Antibody mutations against a winged helix regulator

The target is a winged helix family transcriptional regulator from Chloroflexota.

Target sequence (residues written without a prefix): MIHAGDLVIDRERFLVTAHGHPVRLTFLEFNALWAIAEQDGRVISYEQLAESLWGDTAPDARRCLAVIVSRIRAKLGDQADVIDTVTRVGYRLAPSLAA

Starting Fv (H: heavy, L: light, each numbered sequentially): VH: DVQLQESGPSLVKPSQTLSLTCSVTGDSITNSYWSWIRKFPGNRLEYMGYVNYRGATNYNPSLKSRISITRDTSKNQYYLDLNSVTTEDTATYYCANLLRLYWGQGTLVTVSA VL: DIVLTQSPATLSVTPGNSVSLSCRASQSLDMGLHWYQQKSHESPRLLIKYRSMLGSGIPSRFSGSGSGTDFTLSINSVETEDFGMYFCQQNDYPPFTFGGGTKLEIK

Backbone model:
């Protein structure tokens, strides 16, 4: 289980909640979010994330990753900023600011 | 360079338990999701279920009362048990990883008296 | 369960011509729509993953398109090696499901 601000990611239950409310992700979206989150704030490169998800790096992998991350962000709403893009490198999990 | 290989009996009698083994090489079953799929005569494919990296399972509701998927991480193998089979369970059974989209070779299991 | 309906059931084509195979989902899908080729007595061969990504070692005459509920596999200039069964598969939401298949045959 991983906590990032008000986001809770539970891989065993295949469950994500934001502010205690469920966020429905597709199978691929969940696994992408988990792979980013398990780096504990370190950057996962585009190549590493593609390998984690698909076991290889296909020519379209970066484009597909960008779409996946965009859709995750849309579903996270005000928690979208927990996924940070590190330009030309990859993604990392950055906690939302809390009061 | 990942290989998935099914093994087990090719003939099972009605009312018995169908038991198959998937041996995985080139990847570890302590990662990702490991599935069983079957193809019936007539080419219909059915997802049966998966076991994940921590041993948690997801089963097709159509099979939930009869199916068990287990694993042995020390052998890098995972298993299918399908209880109370009938002739309608005759199919080619595949092990597969449906996140990374790898498939085994398949093994035909015939259920016949 | 998300039902995948493939059409046509059989498609007869002269080699060199182009074809399109349809897969329609009973509910909207996201990225998790994949296409396989399967020949007799073989395991499925991945052609297109995640709607439009070409599988490893797959010729560029294969392409995938579509979104929502309507998806298409296109084969430009069909070759004799392309005859066989084609399946779509979804892994967006368990239980994962497969289409009934389209048989591509020589005319």

All structures and binding outcomes here are predictions from modeled interfaces, not measurements.

1. Problem: H:Tyr53 packs against and hydrogen-bonds to Arg11, while L:Tyr50 touches Leu28 and Trp54. What follows from mutating H:tyrosine 53 to phenylalanine and L:tyrosine 50 to asparagine? Solution: The pair is predicted to be neutral, so the starting design remains the baseline. H:Phe53 keeps the packing without the hydrogen bond, and L:Asn50 touches Trp54 and Cys64. Added contacts from L:Met31 and L:Met53 may offset the losses.

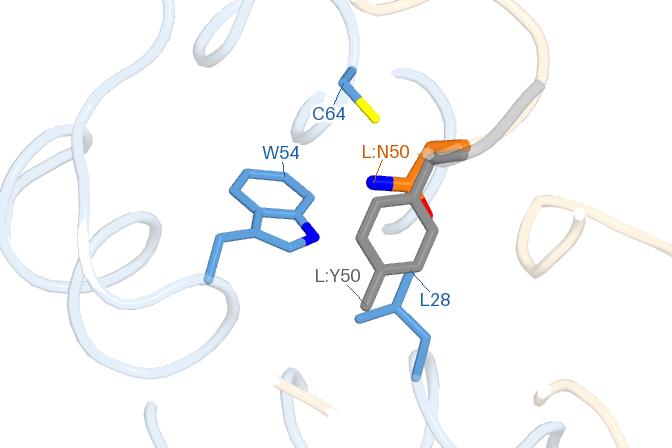
L:Tyrosine 50 to asparagine near Leu28, Trp54 and Cys64, with the old side chain gray, the new orange and target residues blue. These views use one predicted model apiece and draw its polar contacts as dashes; the text counts only contacts that most of the models share.

2. Problem: Two CDR-L2 serines make no lasting target contact. What about L:serine 52 to threonine with L:serine 56 to aspartate? Solution: The calculation shows no preference, and the baseline stays. Neither replacement reaches the target, which probably explains the indifference.

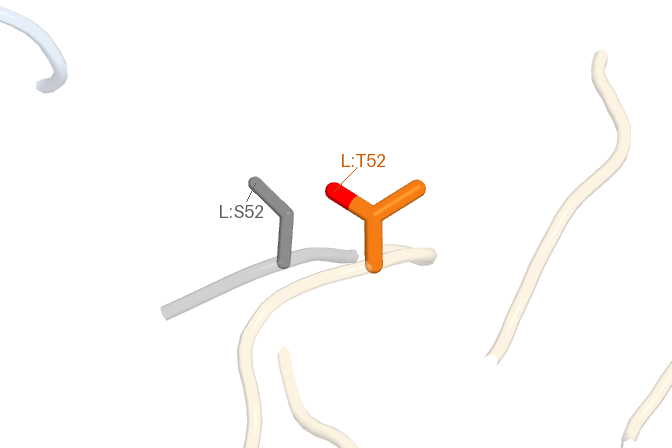
L:Serine 52 to threonine, with no target residue nearby.

3. Problem: H:Tyr33 in CDR-H1 rests on helix residues Phe27 and Asn31, hydrogen-bonding to the latter; L:Tyr93 in CDR-L3 touches Arg24 and Thr26. How do H:tyrosine 33 to arginine and L:tyrosine 93 to phenylalanine fare? Solution: They are predicted to destabilize the complex greatly and are dropped. No reliable binding arrangement emerges. Trading a ring for a flexible charge beside Phe27 is a plausible cause, but neither mutation is isolated.

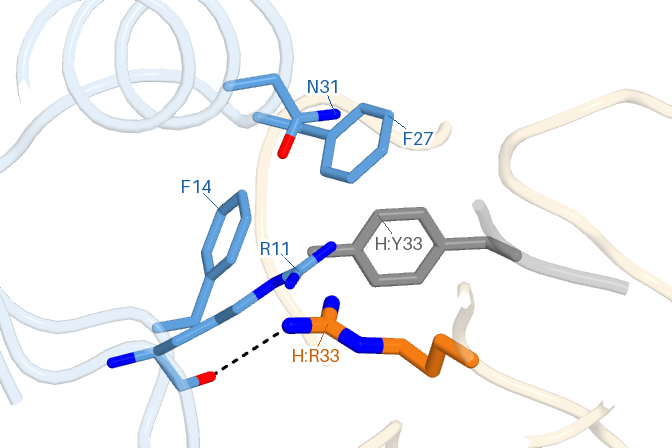
H:Tyrosine 33 to arginine near Arg11, Phe14, Phe27 and Asn31.

4. Problem: H:Tyr102 in CDR-H3 has no consistent target contact. Does H:tyrosine 102 to phenylalanine matter? Solution: It is predicted to be neutral and is not kept. The new ring also stays clear of the target, so the hydroxyl appears dispensable.

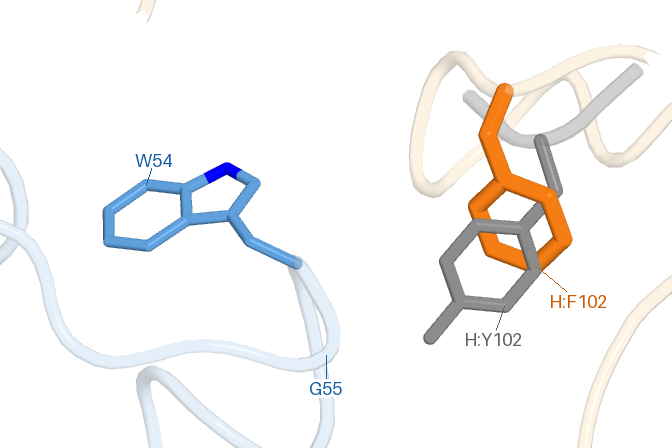
H:Tyrosine 102 to phenylalanine near Trp54 and Gly55.

5. Problem: H:Arg100 in CDR-H3 lies against Trp54. What does H:arginine 100 to lysine do? Solution: Predicted binding is about the same, and arginine stays. Lysine touches Trp54 and Gly55, suggesting that either long, positive side chain suits this helix end.

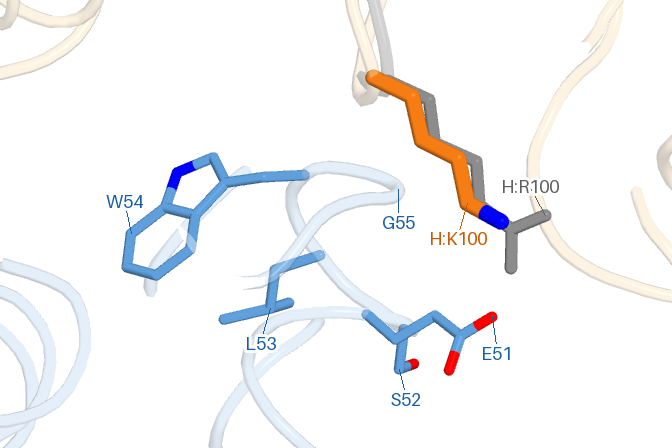
H:Arginine 100 to lysine beside target residues Glu51 through Gly55.

6. Problem: H:Arg100 touches Trp54, and L:Tyr93 touches Arg24 and Thr26. What if H:arginine 100 to lysine accompanies L:tyrosine 93 to proline? Solution: This candidate is strongly disfavored by the calculation and discarded. Its placement on the target is uncertain. Since lysine alone is neutral, proline is the likely culprit, removing a broad ring and constraining the CDR-L3 backbone.

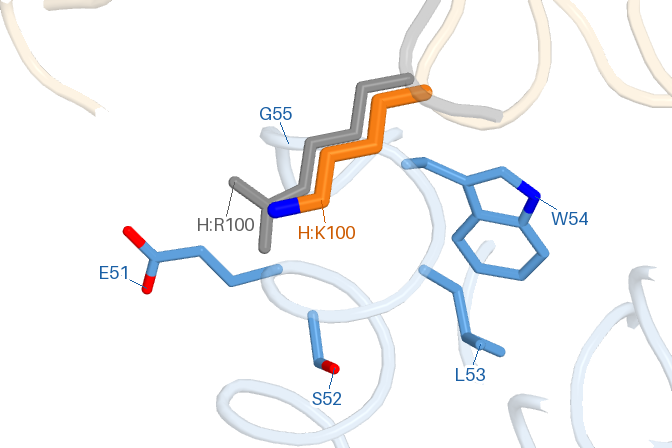
H:Arginine 100 to lysine near Glu51, Ser52 and Trp54.

7. Problem: H:Tyr53 in CDR-H2 packs and hydrogen-bonds with Arg11, and L:Tyr93 meets Arg24 and Thr26. What comes of H:tyrosine 53 to proline with L:tyrosine 93 to tryptophan? Solution: The candidate is predicted to bind much more tightly and becomes the baseline. H:Pro53 still touches Arg11, while L:Trp93 spans Arg24, Leu25 and Thr26. The larger ring may cover this loop better and proline may stiffen CDR-H2, but their contributions cannot be separated.

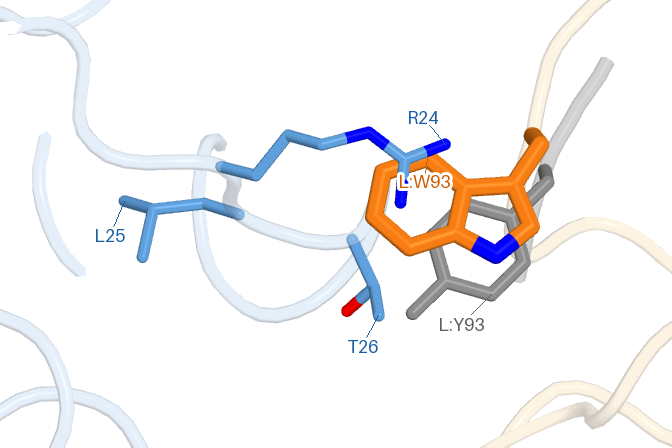
L:Tyrosine 93 to tryptophan beside Arg24, Leu25 and Thr26.

8. Problem: H:Leu99 in CDR-H3 sits among Phe27, Asn31 and Leu53. How does H:leucine 99 to phenylalanine compare? Solution: It is expected to hurt badly, so leucine stays. Phenylalanine keeps those neighbors and adds Leu28, but the rigid ring probably crowds the space between the helices.

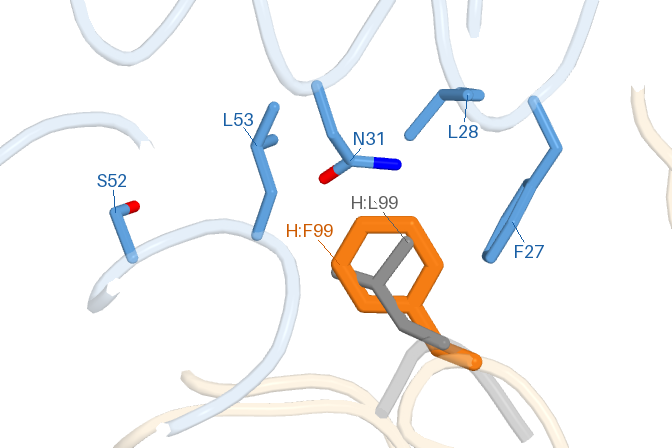
H:Leucine 99 to phenylalanine among Phe27, Leu28, Asn31 and Leu53.

9. Problem: H:Tyr33 and L:Phe96 of CDR-L3 both touch Phe27, and H:Tyr33 also hydrogen-bonds to Asn31. What happens with H:tyrosine 33 to leucine and L:phenylalanine 96 to glutamine? Solution: The pair is predicted to be highly deleterious and is set aside. The model finds no dependable pose, perhaps because Phe27 loses two aromatic partners at once.

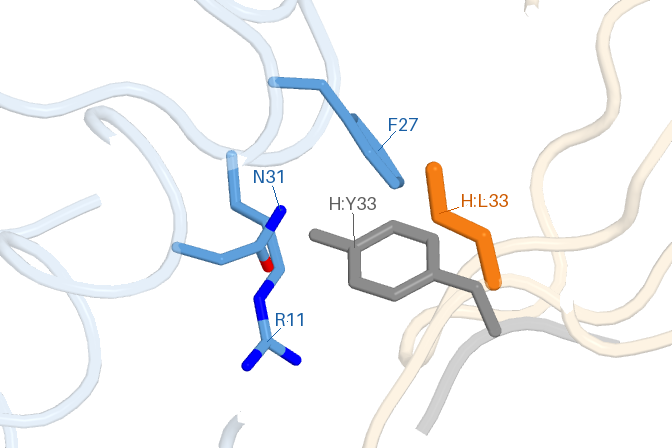
H:Tyrosine 33 to leucine, overlaid on the baseline pose near Arg11, Phe27 and Asn31.

10. Problem: Framework residue L:Lys49 forms a salt bridge with Asp56. What is the effect of L:lysine 49 to glycine? Solution: The mutation is predicted to stabilize the complex and joins the baseline. Glycine makes no lasting target contact, so the contacts do not explain the gain. Removing bulk might let neighboring loops settle.

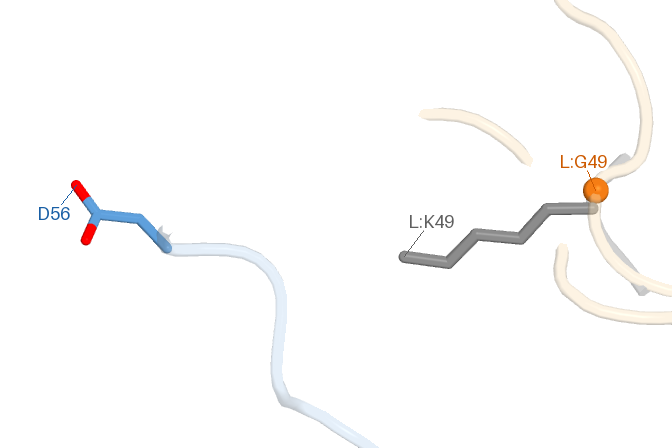
L:Lysine 49 to glycine near Asp56.

11. Problem: H:Leu99 now touches Phe27 and Leu53. How does H:leucine 99 to phenylalanine fare on this baseline? Solution: Much weaker binding is again predicted, and leucine remains. The ring adds Leu28 and Asn31 as neighbors, but more contact apparently does not mean a better fit.

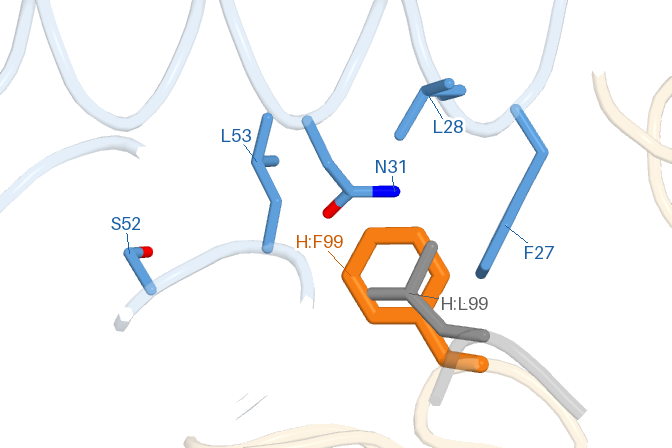
H:Leucine 99 to phenylalanine near Phe27, Leu28, Asn31 and Leu53.

12. Problem: H:Leu99 packs against Phe27 and Leu53, while L:Arg51 in CDR-L2 lies near the like-charged Arg71. What about H:leucine 99 to aspartate with L:arginine 51 to valine? Solution: The calculation strongly disfavors the pair, which is dropped. L:Val51 removes the charge opposition and has no target contact; H:Asp99 keeps Phe27 but loses Leu53. A carboxylate in this hydrophobic spot probably costs more than any relief gained.

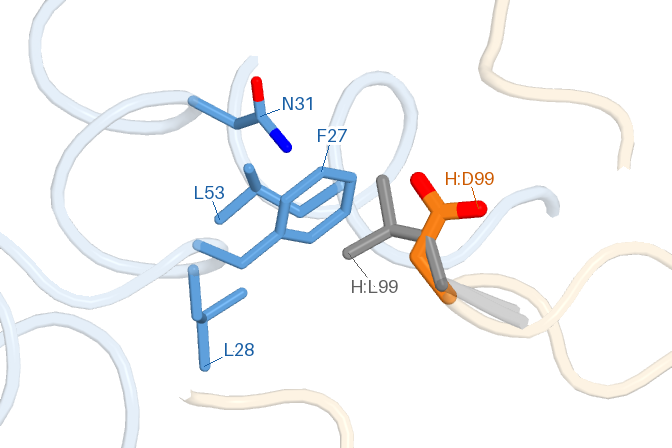
H:Leucine 99 to aspartate near Phe27, Leu28, Asn31 and Leu53.

13. Problem: H:Arg54 in CDR-H2 grazes Arg11. H:Arg100 now hydrogen-bonds to the backbone of Glu51 and Ser52 and rests on Trp54 and Gly55. What follows from H:arginine 54 to lysine and H:arginine 100 to isoleucine? Solution: A large destabilization is predicted, and the baseline holds. H:Lys54 has no regular partner, and H:Ile100 touches only Trp54. Losing a positive hydrogen-bond donor at the helix end may be responsible.

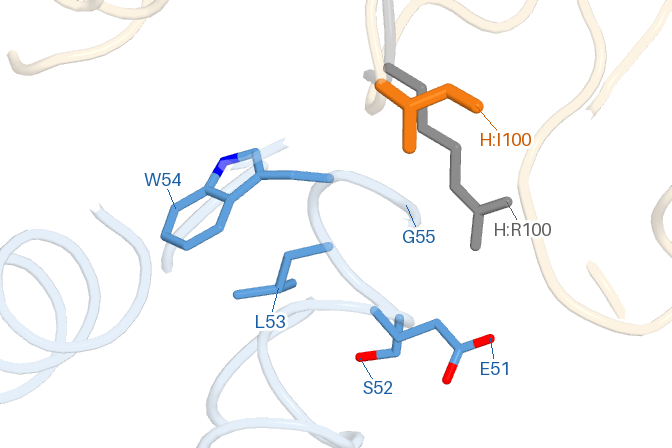
H:Arginine 100 to isoleucine beside target residues Glu51 through Gly55.

14. Problem: H:Arg54 brushes Arg11, and L:Pro94 in CDR-L3 only just reaches Phe14 on a strand. How do H:arginine 54 to aspartate and L:proline 94 to leucine fare? Solution: Together they are expected to help, and both enter the baseline. H:Asp54 forms a salt bridge with Arg11, and L:Leu94 packs against Phe14. Charge pairing, hydrophobic contact or both could account for the gain.

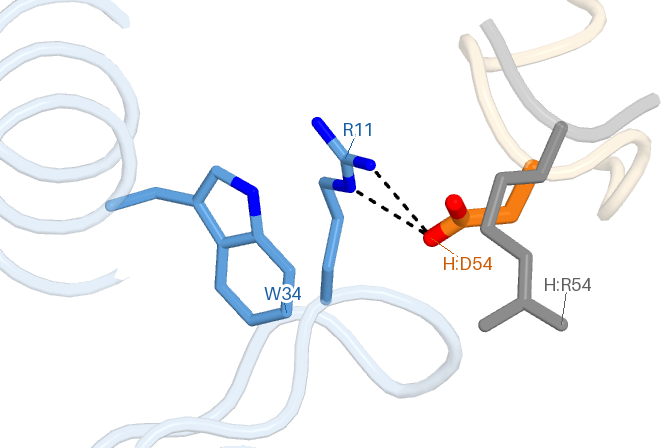
H:Arginine 54 to aspartate near Arg11 and Trp34.

15. Problem: H:Tyr33 hydrogen-bonds to Asn31, and H:Arg100 to the Glu51 and Ser52 backbone. What results from H:tyrosine 33 to phenylalanine with H:arginine 100 to isoleucine? Solution: The candidate is predicted to bind more weakly and is not kept. Both replacements retain their packing but lose the hydrogen bonds, a likely cost. H:Leu99 also loses Leu53, and L:Leu94 loses Phe14.

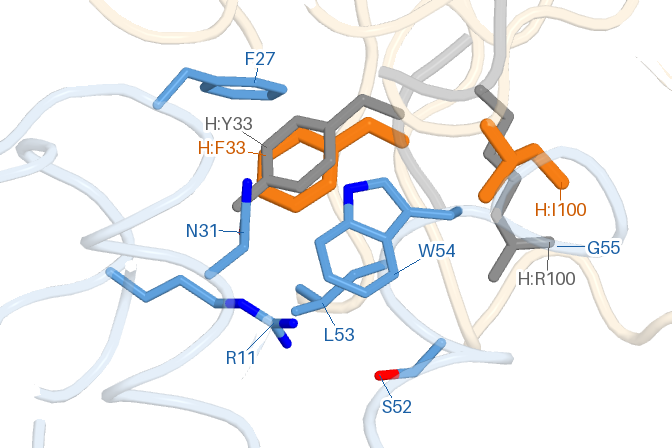
H:Tyrosine 33 to phenylalanine and H:arginine 100 to isoleucine near Phe27, Asn31, Ser52 and Trp54.

16. Problem: H:Asn52 in CDR-H2 skims Arg11 and Glu12, and H:Tyr102 skims Trp54 and Gly55. What do H:asparagine 52 to leucine and H:tyrosine 102 to leucine do? Solution: The predicted effect is neutral, leaving the baseline unchanged. H:Leu102 is out of contact. Arg11 gains packing from H:Leu52 and a hydrogen bond from H:Tyr33 but loses H:Pro53 and the H:Asp54 salt bridge, so the changes may cancel.

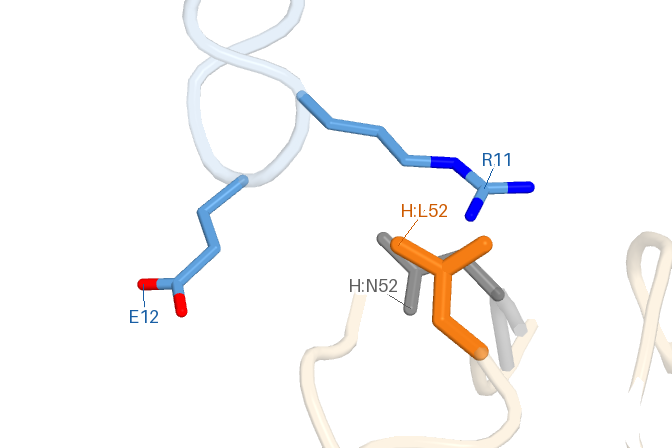
H:Asparagine 52 to leucine near Arg11 and Glu12.

17. Problem: H:Tyr50 in CDR-H2 touches Phe27, and L:Trp93 covers Arg24 through Thr26. What about H:tyrosine 50 to isoleucine with L:tryptophan 93 to threonine? Solution: The pair is predicted to be deleterious and is dropped. H:Ile50 still reaches Phe27, but L:Thr93 loses the loop, the likelier cause.

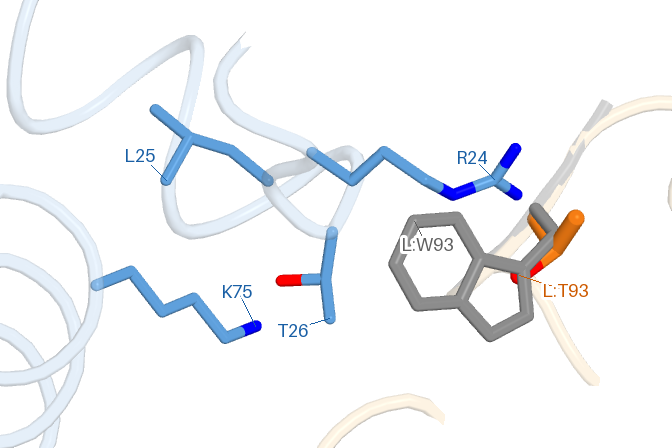
L:Tryptophan 93 to threonine near Arg24, Leu25, Thr26 and Lys75.

Candidate 14 is the best overall, carrying H:Pro53, H:Asp54, L:Gly49, L:Trp93 and L:Leu94. It is predicted to bind much more tightly than the start, with a confidently modeled interface.

Final sequence: VH: DVQLQESGPSLVKPSQTLSLTCSVTGDSITNSYWSWIRKFPGNRLEYMGYVNPDGATNYNPSLKSRISITRDTSKNQYYLDLNSVTTEDTATYYCANLLRLYWGQGTLVTVSA VL: DIVLTQSPATLSVTPGNSVSLSCRASQSLDMGLHWYQQKSHESPRLLIGYRSMLGSGIPSRFSGSGSGTDFTLSINSVETEDFGMYFCQQNDWLPFTFGGGTKLEIK

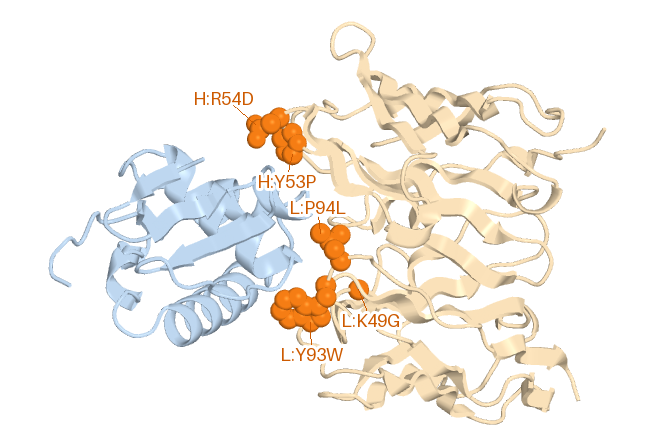
The final complex, with the target pale blue, the binder pale orange and mutated side chains as orange spheres.

The predictions favor surrounding Phe27 with the aromatic rings of H:Tyr33, H:Tyr50 and L:Phe96, plus a medium-sized hydrophobe, H:Leu99, that also reaches Leu53. They favor keeping the H:Tyr33 hydrogen bond to Asn31, a large aromatic at L:93 over Arg24 through Thr26, and a long positive side chain at H:100 beside Trp54. At the edges, they favor H:Pro53 and an acidic H:Asp54 by Arg11, and a hydrophobic L:Leu94 on Phe14, though each arrives with another mutation. Glycine is preferred at L:49 despite the lost salt bridge.

The calculations argue against phenylalanine at H:99 and proline at L:93. On evidence from paired mutations, they also discourage aspartate at H:99, isoleucine at H:100, threonine at L:93 and stripping the aromatic rings from around Phe27.